# Side-chain replacements in a minibinder against a DUF3846 protein

The target was a DUF3846 domain-containing protein from Mycobacteriales.

Target sequence: MITKTAHVFPQTGTDDTTARPDATSADVGQALRIGVDGSIDTIDLTRAQDGSYGTAICEAIGCRRYTITDVDAQTDMWIDDEGMPDLGDVEMVTATLNPLATLLLAEHREIYQPYFGVALFTGRDGERTTGLDAAHVMRLRTAAEAIASRPAHLEAFRQRVIAAVTRRA

Starting binder sequence: MRRRRRSKDQPYYRISLGRKNYFYVSPSVLDKIVKLLKRRGIPYEVEKVKLSEDTRVPEPNLFAIL

This is the structural model for those sequences.
Amino acid sequence: MITKTAHVFPQTGTDDTTARPDATSADVGQALRIGVDGSIDTIDLTRAQDGSYGTAICEAIGCRRYTITDVDAQTDMWIDDEGMPDLGDVEMVTATLNPLATLLLAEHREIYQPYFGVALFTGRDGERTTGLDAAHVMRLRTAAEAIASRPAHLEAFRQRVIAAVTRRA
Amino acid sequence: MRRRRRSKDQPYYRISLGRKNYFYVSPSVLDKIVKLLKRRGIPYEVEKVKLSEDTRVPEPNLFAIL
């Protein structure tokens, strides 16, 4: 059956007598997007009418169907469920591999696979998807930028994946 | 309102490589993993399963297969 969720209300320290042009608190959350080209973008996600970030996430990734993996107790990584290429197609593996996102995930936990396509990092509270608060964005961005500053490390990881998928046995 | 971890209901597949070596994949990923397993000559079994939207399952261990 459905596990129904909390109502999301803007709950700030601002009193209710002030007109608030800020419509961003409860329905907007920040996320960190890492492209296959190594781009690192902080973006805003807006909840849909059903209270879900799912549509915004699919748009941010450019996918029809997402999948999610745990980063840690407060962080999820979202990726295109249909984004894995044919692993025998070296050109497609090369074009879609996301070494920066994969290595960022590897700093948080043991990884079992390389990841493909655009990756999006969000917060989480148990089973609920949340935005990243500013400090959390900065921690993830700083870590991603540190990895990006080591292009030989990224290239070495890329070449290990390519070698692994081309190996006959 | 509760949000699901996966985008929507779909069948999942359990791939078994041995007694304690199994993982779950979506249909899209199944196609890619089966091709890889066949290319590597790794025996496997596949069973279609129905998972609820709230279920978290083991990711494929591609590094073990590659």

All structures and all effects on binding were computed rather than measured.

## 1. R39D, N61Y, F63T

In the starting binder, R39 grazed target L87, and N61 lay against target Y112. F63 packed against target I111–P114 and F157, sharing a backbone hydrogen bond with Y112. The variant was predicted to destabilize the complex strongly, and no reliable pose emerged. Threonine probably could not cover the surface that the phenyl ring had, although this replacement was not tested alone.

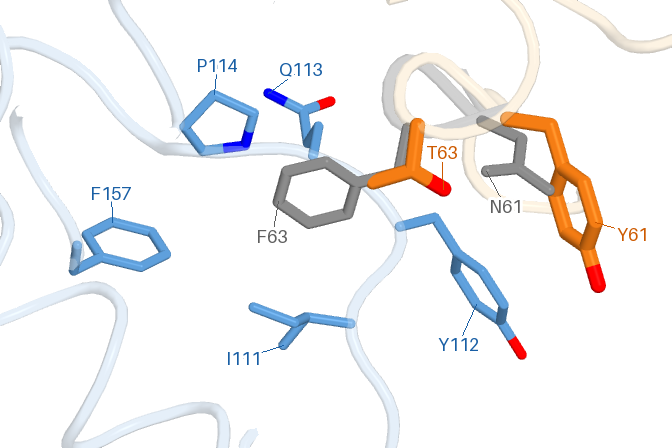
F63T and N61Y beside target I111–P114 and F157, with old side chains gray, new ones orange and target residues blue. Throughout, dashed lines are the polar contacts of just the one model drawn; the text follows the consensus of the predictions, so the two can differ.

## 2. R56K, N61H, L62K, L66V

Binder R56 formed a salt bridge with target D70, while N61 touched target Y112. L62 rested on target M84, Q113 and P114, and L66 on target A164 and V165. Severe destabilization was predicted, and the binder could not be placed confidently. A charge at 62 and a shorter side chain at 66 plausibly suited these largely nonpolar surfaces poorly.

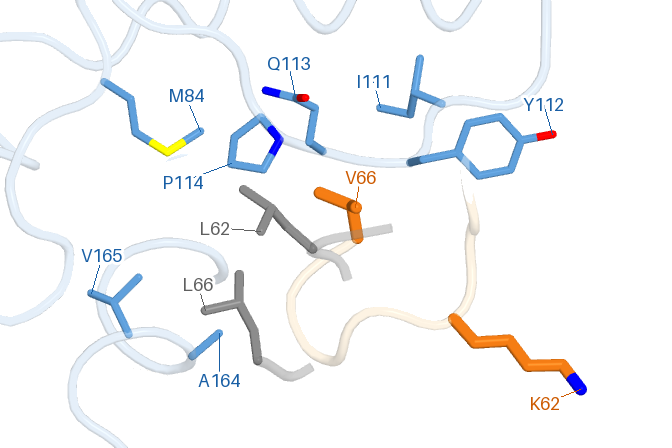
L66V and L62K, overlaid on the earlier pose, near target M84, P114, A164 and V165.

## 3. R3Y, K32W, R39Y, P60V

Binder K32, in the helix, hydrogen-bonded to the backbone of target M84 and lay along M84–D86. R3, R39 and P60 made only glancing contacts. These replacements were predicted to destabilize the complex greatly. The pose was uncertain, but bulky tryptophan may have failed to reproduce the flexible lysine's backbone bond.

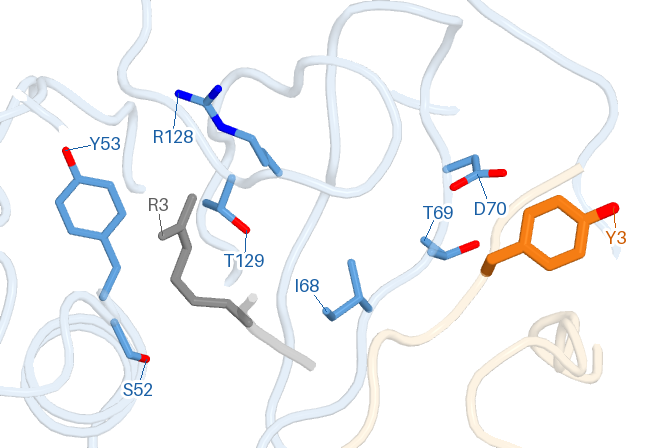
R3Y, overlaid on the earlier pose, near target Y53, I68 and D70.

## 4. R3D, S26K, K32M, R56K

Binder R3 skirted target Y53 and E127, while S26, K32 and R56 made polar contacts with target D81, M84 and D70, respectively. The prediction was strong destabilization. No dependable pose was available to show why, although methionine cannot donate lysine's side-chain hydrogen bond.

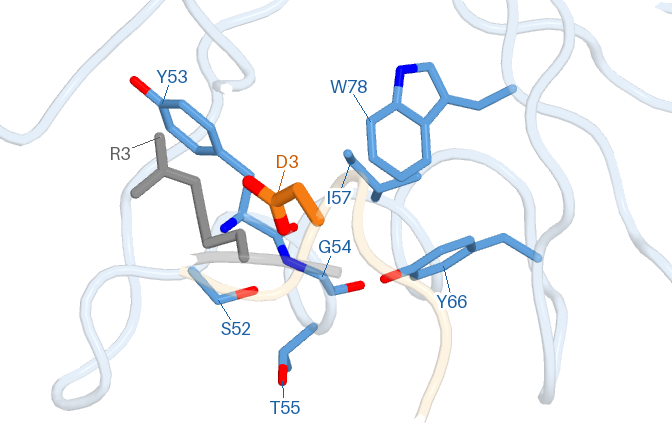
R3D, overlaid on the earlier pose, near target Y53, Y66 and W78.

## 5. R3K, R5P, R40K, E59N

Binder R3 was peripheral, R5 packed against target I68, and R40 bonded to the target backbone at A164 and R167. E59 hydrogen-bonded to target T69 and Y115 and paired with R109. The variant was predicted to destabilize the complex markedly.

In a shifted pose, K3 touched target R128 and K40 kept the backbone bonds. P5 disengaged, and N59 merely rested on target Y112. Losing the contacts of R5 and E59 was the likeliest cost.

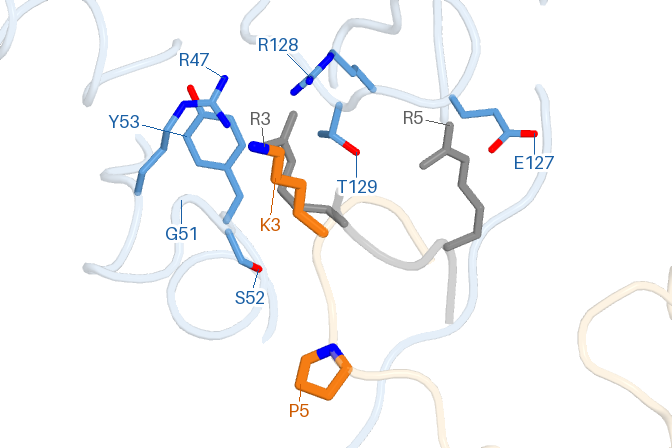
R3K and R5P near target E127, R128 and T129.

## 6. R3A, R4K, R39E

These binder arginines only brushed the target, near Y53, Y66 and L87, respectively. Predicted stability was essentially unchanged, so the starting design remained the current lead. A3 met target W78, and the K4 backbone bonded to target Y66. None of the three arginines appeared essential.

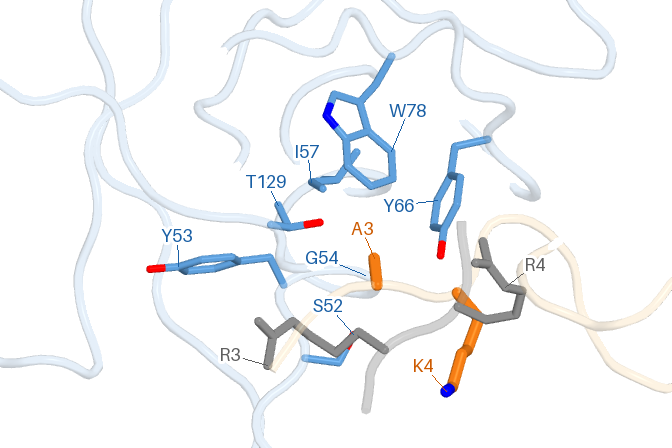
R3A and R4K near target Y53, Y66 and W78.

## 7. Q10H, R56K, L62Q, L66A

Binder Q10 touched target R65, R56 paired with target D70, and the leucines covered target P114, A164 and V165. A large destabilization was predicted, with no trustworthy pose. As in variant 2, reduced hydrophobic packing was a plausible cause, though both variants also carried R56K.

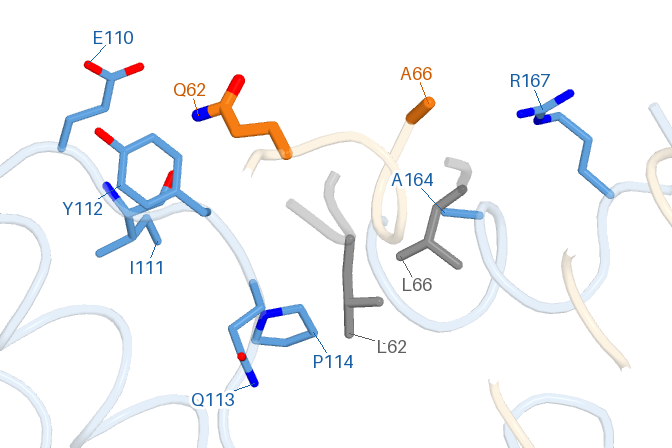
L62Q and L66A, overlaid on the earlier pose, near target Y112, P114 and A164.

## 8. R2A, R4F, S7G

In the binder's N-terminal tail, R2 had no lasting contact, while R4 and S7 grazed target Y66. This combination was predicted to stabilize the complex and became the current lead.

The new residues made little contact themselves, but the backbone of binder M1 bonded to target T69 and D70, and that of R3 to target I68. The altered tail may have lain more readily along this target strand.

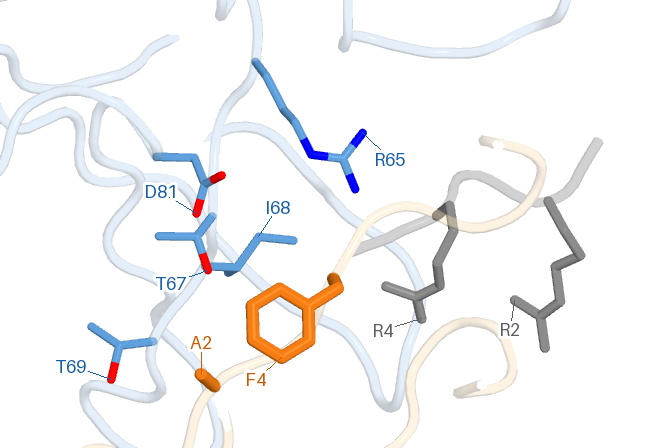
R2A and R4F near target T67–T69, with the old binder overlaid on the new pose.

## 9. R3Y, V29S, D54G, L66F

Binder R3 now also formed salt bridges with target D70 and D76. V29 touched target M84, D54 sat near target E127, and L66 covered target A164 and V165. Stabilization was predicted, and all four replacements were carried forward.

The pose shifted, the Y3 backbone bonded to target T69, and F66 additionally reached target P114, while S29 made only faint contact. Broader nonpolar packing and relief of acid–acid repulsion at position 54 may both have helped.

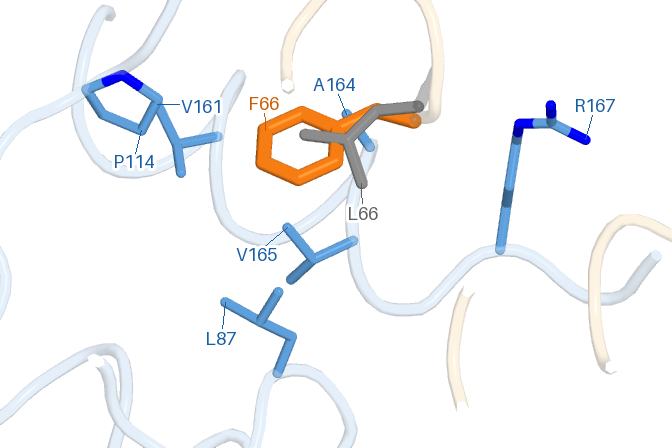
L66F beside target P114, A164 and V165.

## 10. F4L, R6L, R40V, E59P

Binder F4 packed against target T67, T69, I79 and Y115, and R6 paired with target D81. R40 held the target backbone, and E59 made polar contacts with target T69, R109, Q113 and Y115. The replacements were predicted to destabilize the complex severely. L4 and P59 scarcely reached the target, L6 disengaged, and V40 only touched target R167. Lost hydrogen bonds and aromatic packing probably contributed.

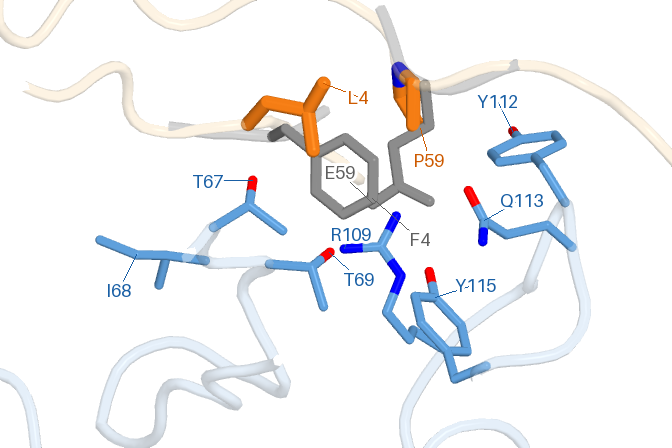
F4L and E59P near target T67, T69, R109 and Y115.

## 11. S29L, R39K, R40K, L51F

Binder R39 and R40 hydrogen-bonded to the backbone of target A164–R167. S29 grazed target M84, and L51 lay outside the interface. Modelling indicated strong destabilization.

L29 gained packing and K40 kept its bonds, but K39 bonded only to target V165, and several contacts with target D81 disappeared. Position 39 had tolerated glutamate in variant 6, so any need for arginine there would have arisen with the newer pose.

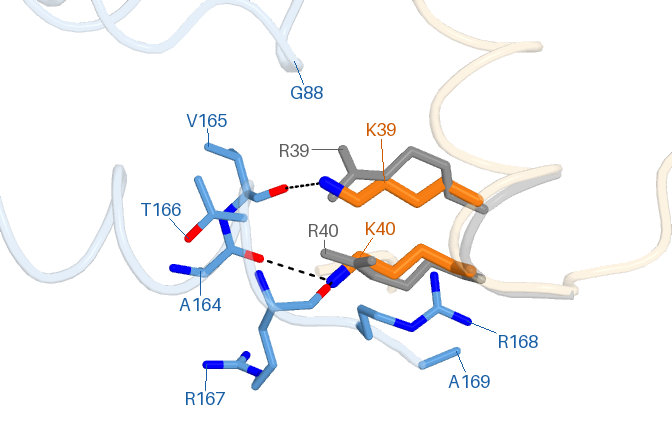
R40K and R39K beside target A164–A169.

## 12. R6P, Q10G, R19P, S28A

Binder R6 bonded to target T67 and D81, and Q10 to target R65 and D81. S28 touched target E82, whereas R19 had no persistent partner. The variant was predicted to stabilize the complex and became the current lead.

P6, G10 and P19 made no steady contact, A28 stayed on target E82, and F4 lost packing. Binder G7 gained a backbone bond with target Y66, perhaps reflecting a better tail conformation, but the contacts did not fully explain the gain.

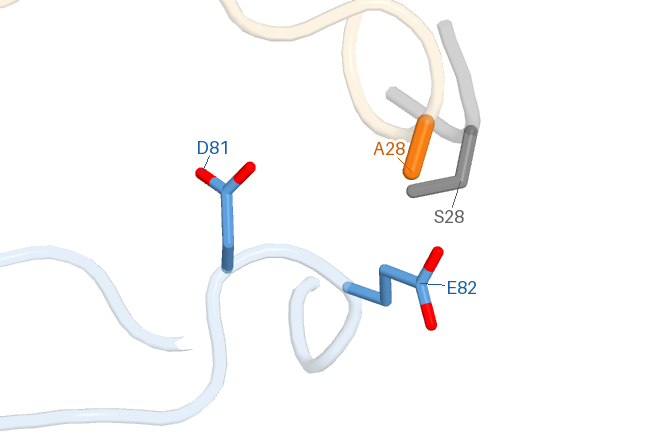
S28A beside target D81 and E82.

## 13. D9G, K38E, S52K, T55E

Of these binder residues, only D9 approached the target, at R65. The replacements left predicted stability about the same and were not retained. None added a contact, suggesting that these peripheral positions tolerated changes in charge.

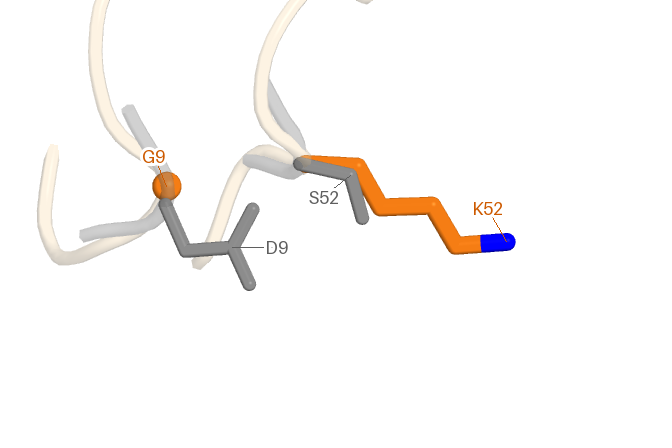
D9G and S52K, with no target residue close enough to draw.

## 14. G7Y, K32V, R40W, N61W

Binder G7, K32 and R40 bonded to the target backbone at Y66, M84 and A164/R167, respectively, and N61 touched target Y112. Together the replacements were predicted to destabilize the complex greatly. Every new residue packed against the target, but the bonds to Y66, M84 and A164 vanished. Nonpolar contact apparently did not compensate.

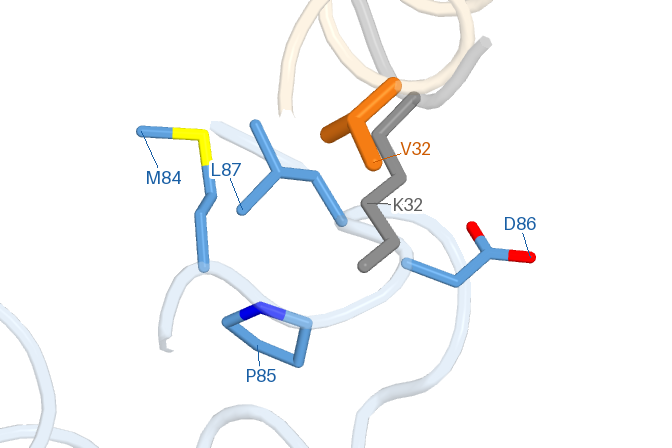
K32V beside target M84–L87.

## 15. F4P, S26R, P60E, F63I

Binder F4 and P60 made light contacts, S26 bonded to the backbone of target D81, and F63 covered target I111–P114 and F157. Pronounced destabilization was predicted. R26 paired with target D81, but the binder shifted, with P4, E60 and I63 disengaged. Together with variant 1, this suggested that a small, branched side chain could not substitute for the ring at 63.

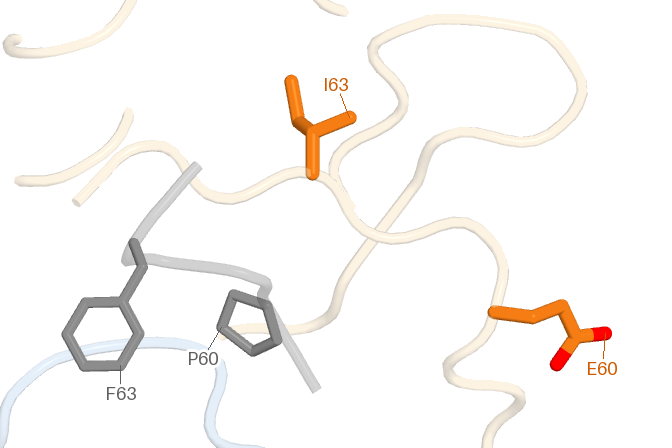
F63I and P60E, with the old binder overlaid on the new pose and no target residue near enough to draw.

## 16. S26R, I33M, L36I, N61V

Binder S26 bonded to target D81, I33 and N61 touched target M84 and Y112, respectively, and L36 grazed target L87. The variant was predicted to destabilize the complex strongly. M33, I36 and V61 kept those partners. R26 formed salt bridges with target D81 and E82 but pressed against target R65, where repulsion may have outweighed them.

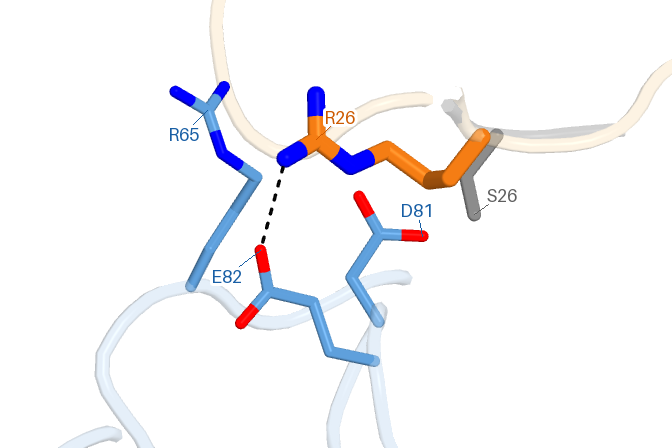
S26R among target R65, D81 and E82.

## Final design and the target's preferences

Variant 12 was the best overall, combining the replacements of variants 8, 9 and 12. Its complex was predicted to be far more stable than the starting one.

Final binder sequence: MAYFRPGKDGPYYRISLGPKNYFYVSPASLDKIVKLLKRRGIPYEVEKVKLSEGTRVPEPNLFAIF

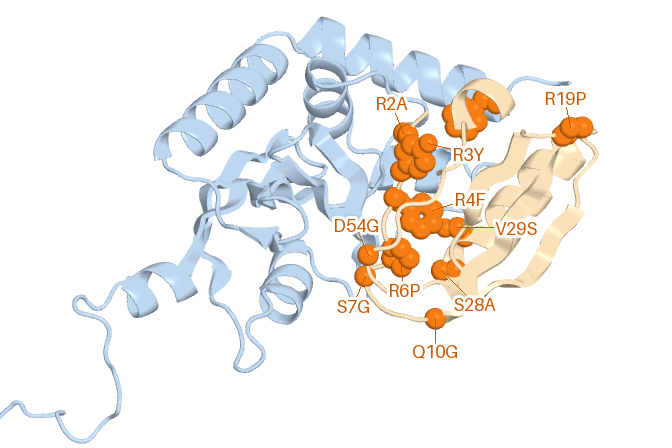
The final complex, with the target pale blue, the binder pale orange and side chains differing from the start as orange spheres.

Because replacements came in groups, preferences at single positions remained inferences. The predictions favored large hydrophobic residues at the binder's C-terminus: L62 and F63 against target I111–P114, and F66 spanning target P114, A164 and V165. They also favored an N-terminal tail whose backbone hydrogen-bonded along target Y66–T69, and which could spare several arginines.

Elsewhere they favored polar side chains: K32 and R40 donating hydrogen bonds to the target backbone, R5 and R56 pairing with target D70, and E59 accepting a bond from target Y115. They argued against long cationic residues at binder position 26, polar residues at 62, smaller ones at 63 or 66, and nonpolar replacements at 32, 40 or 59.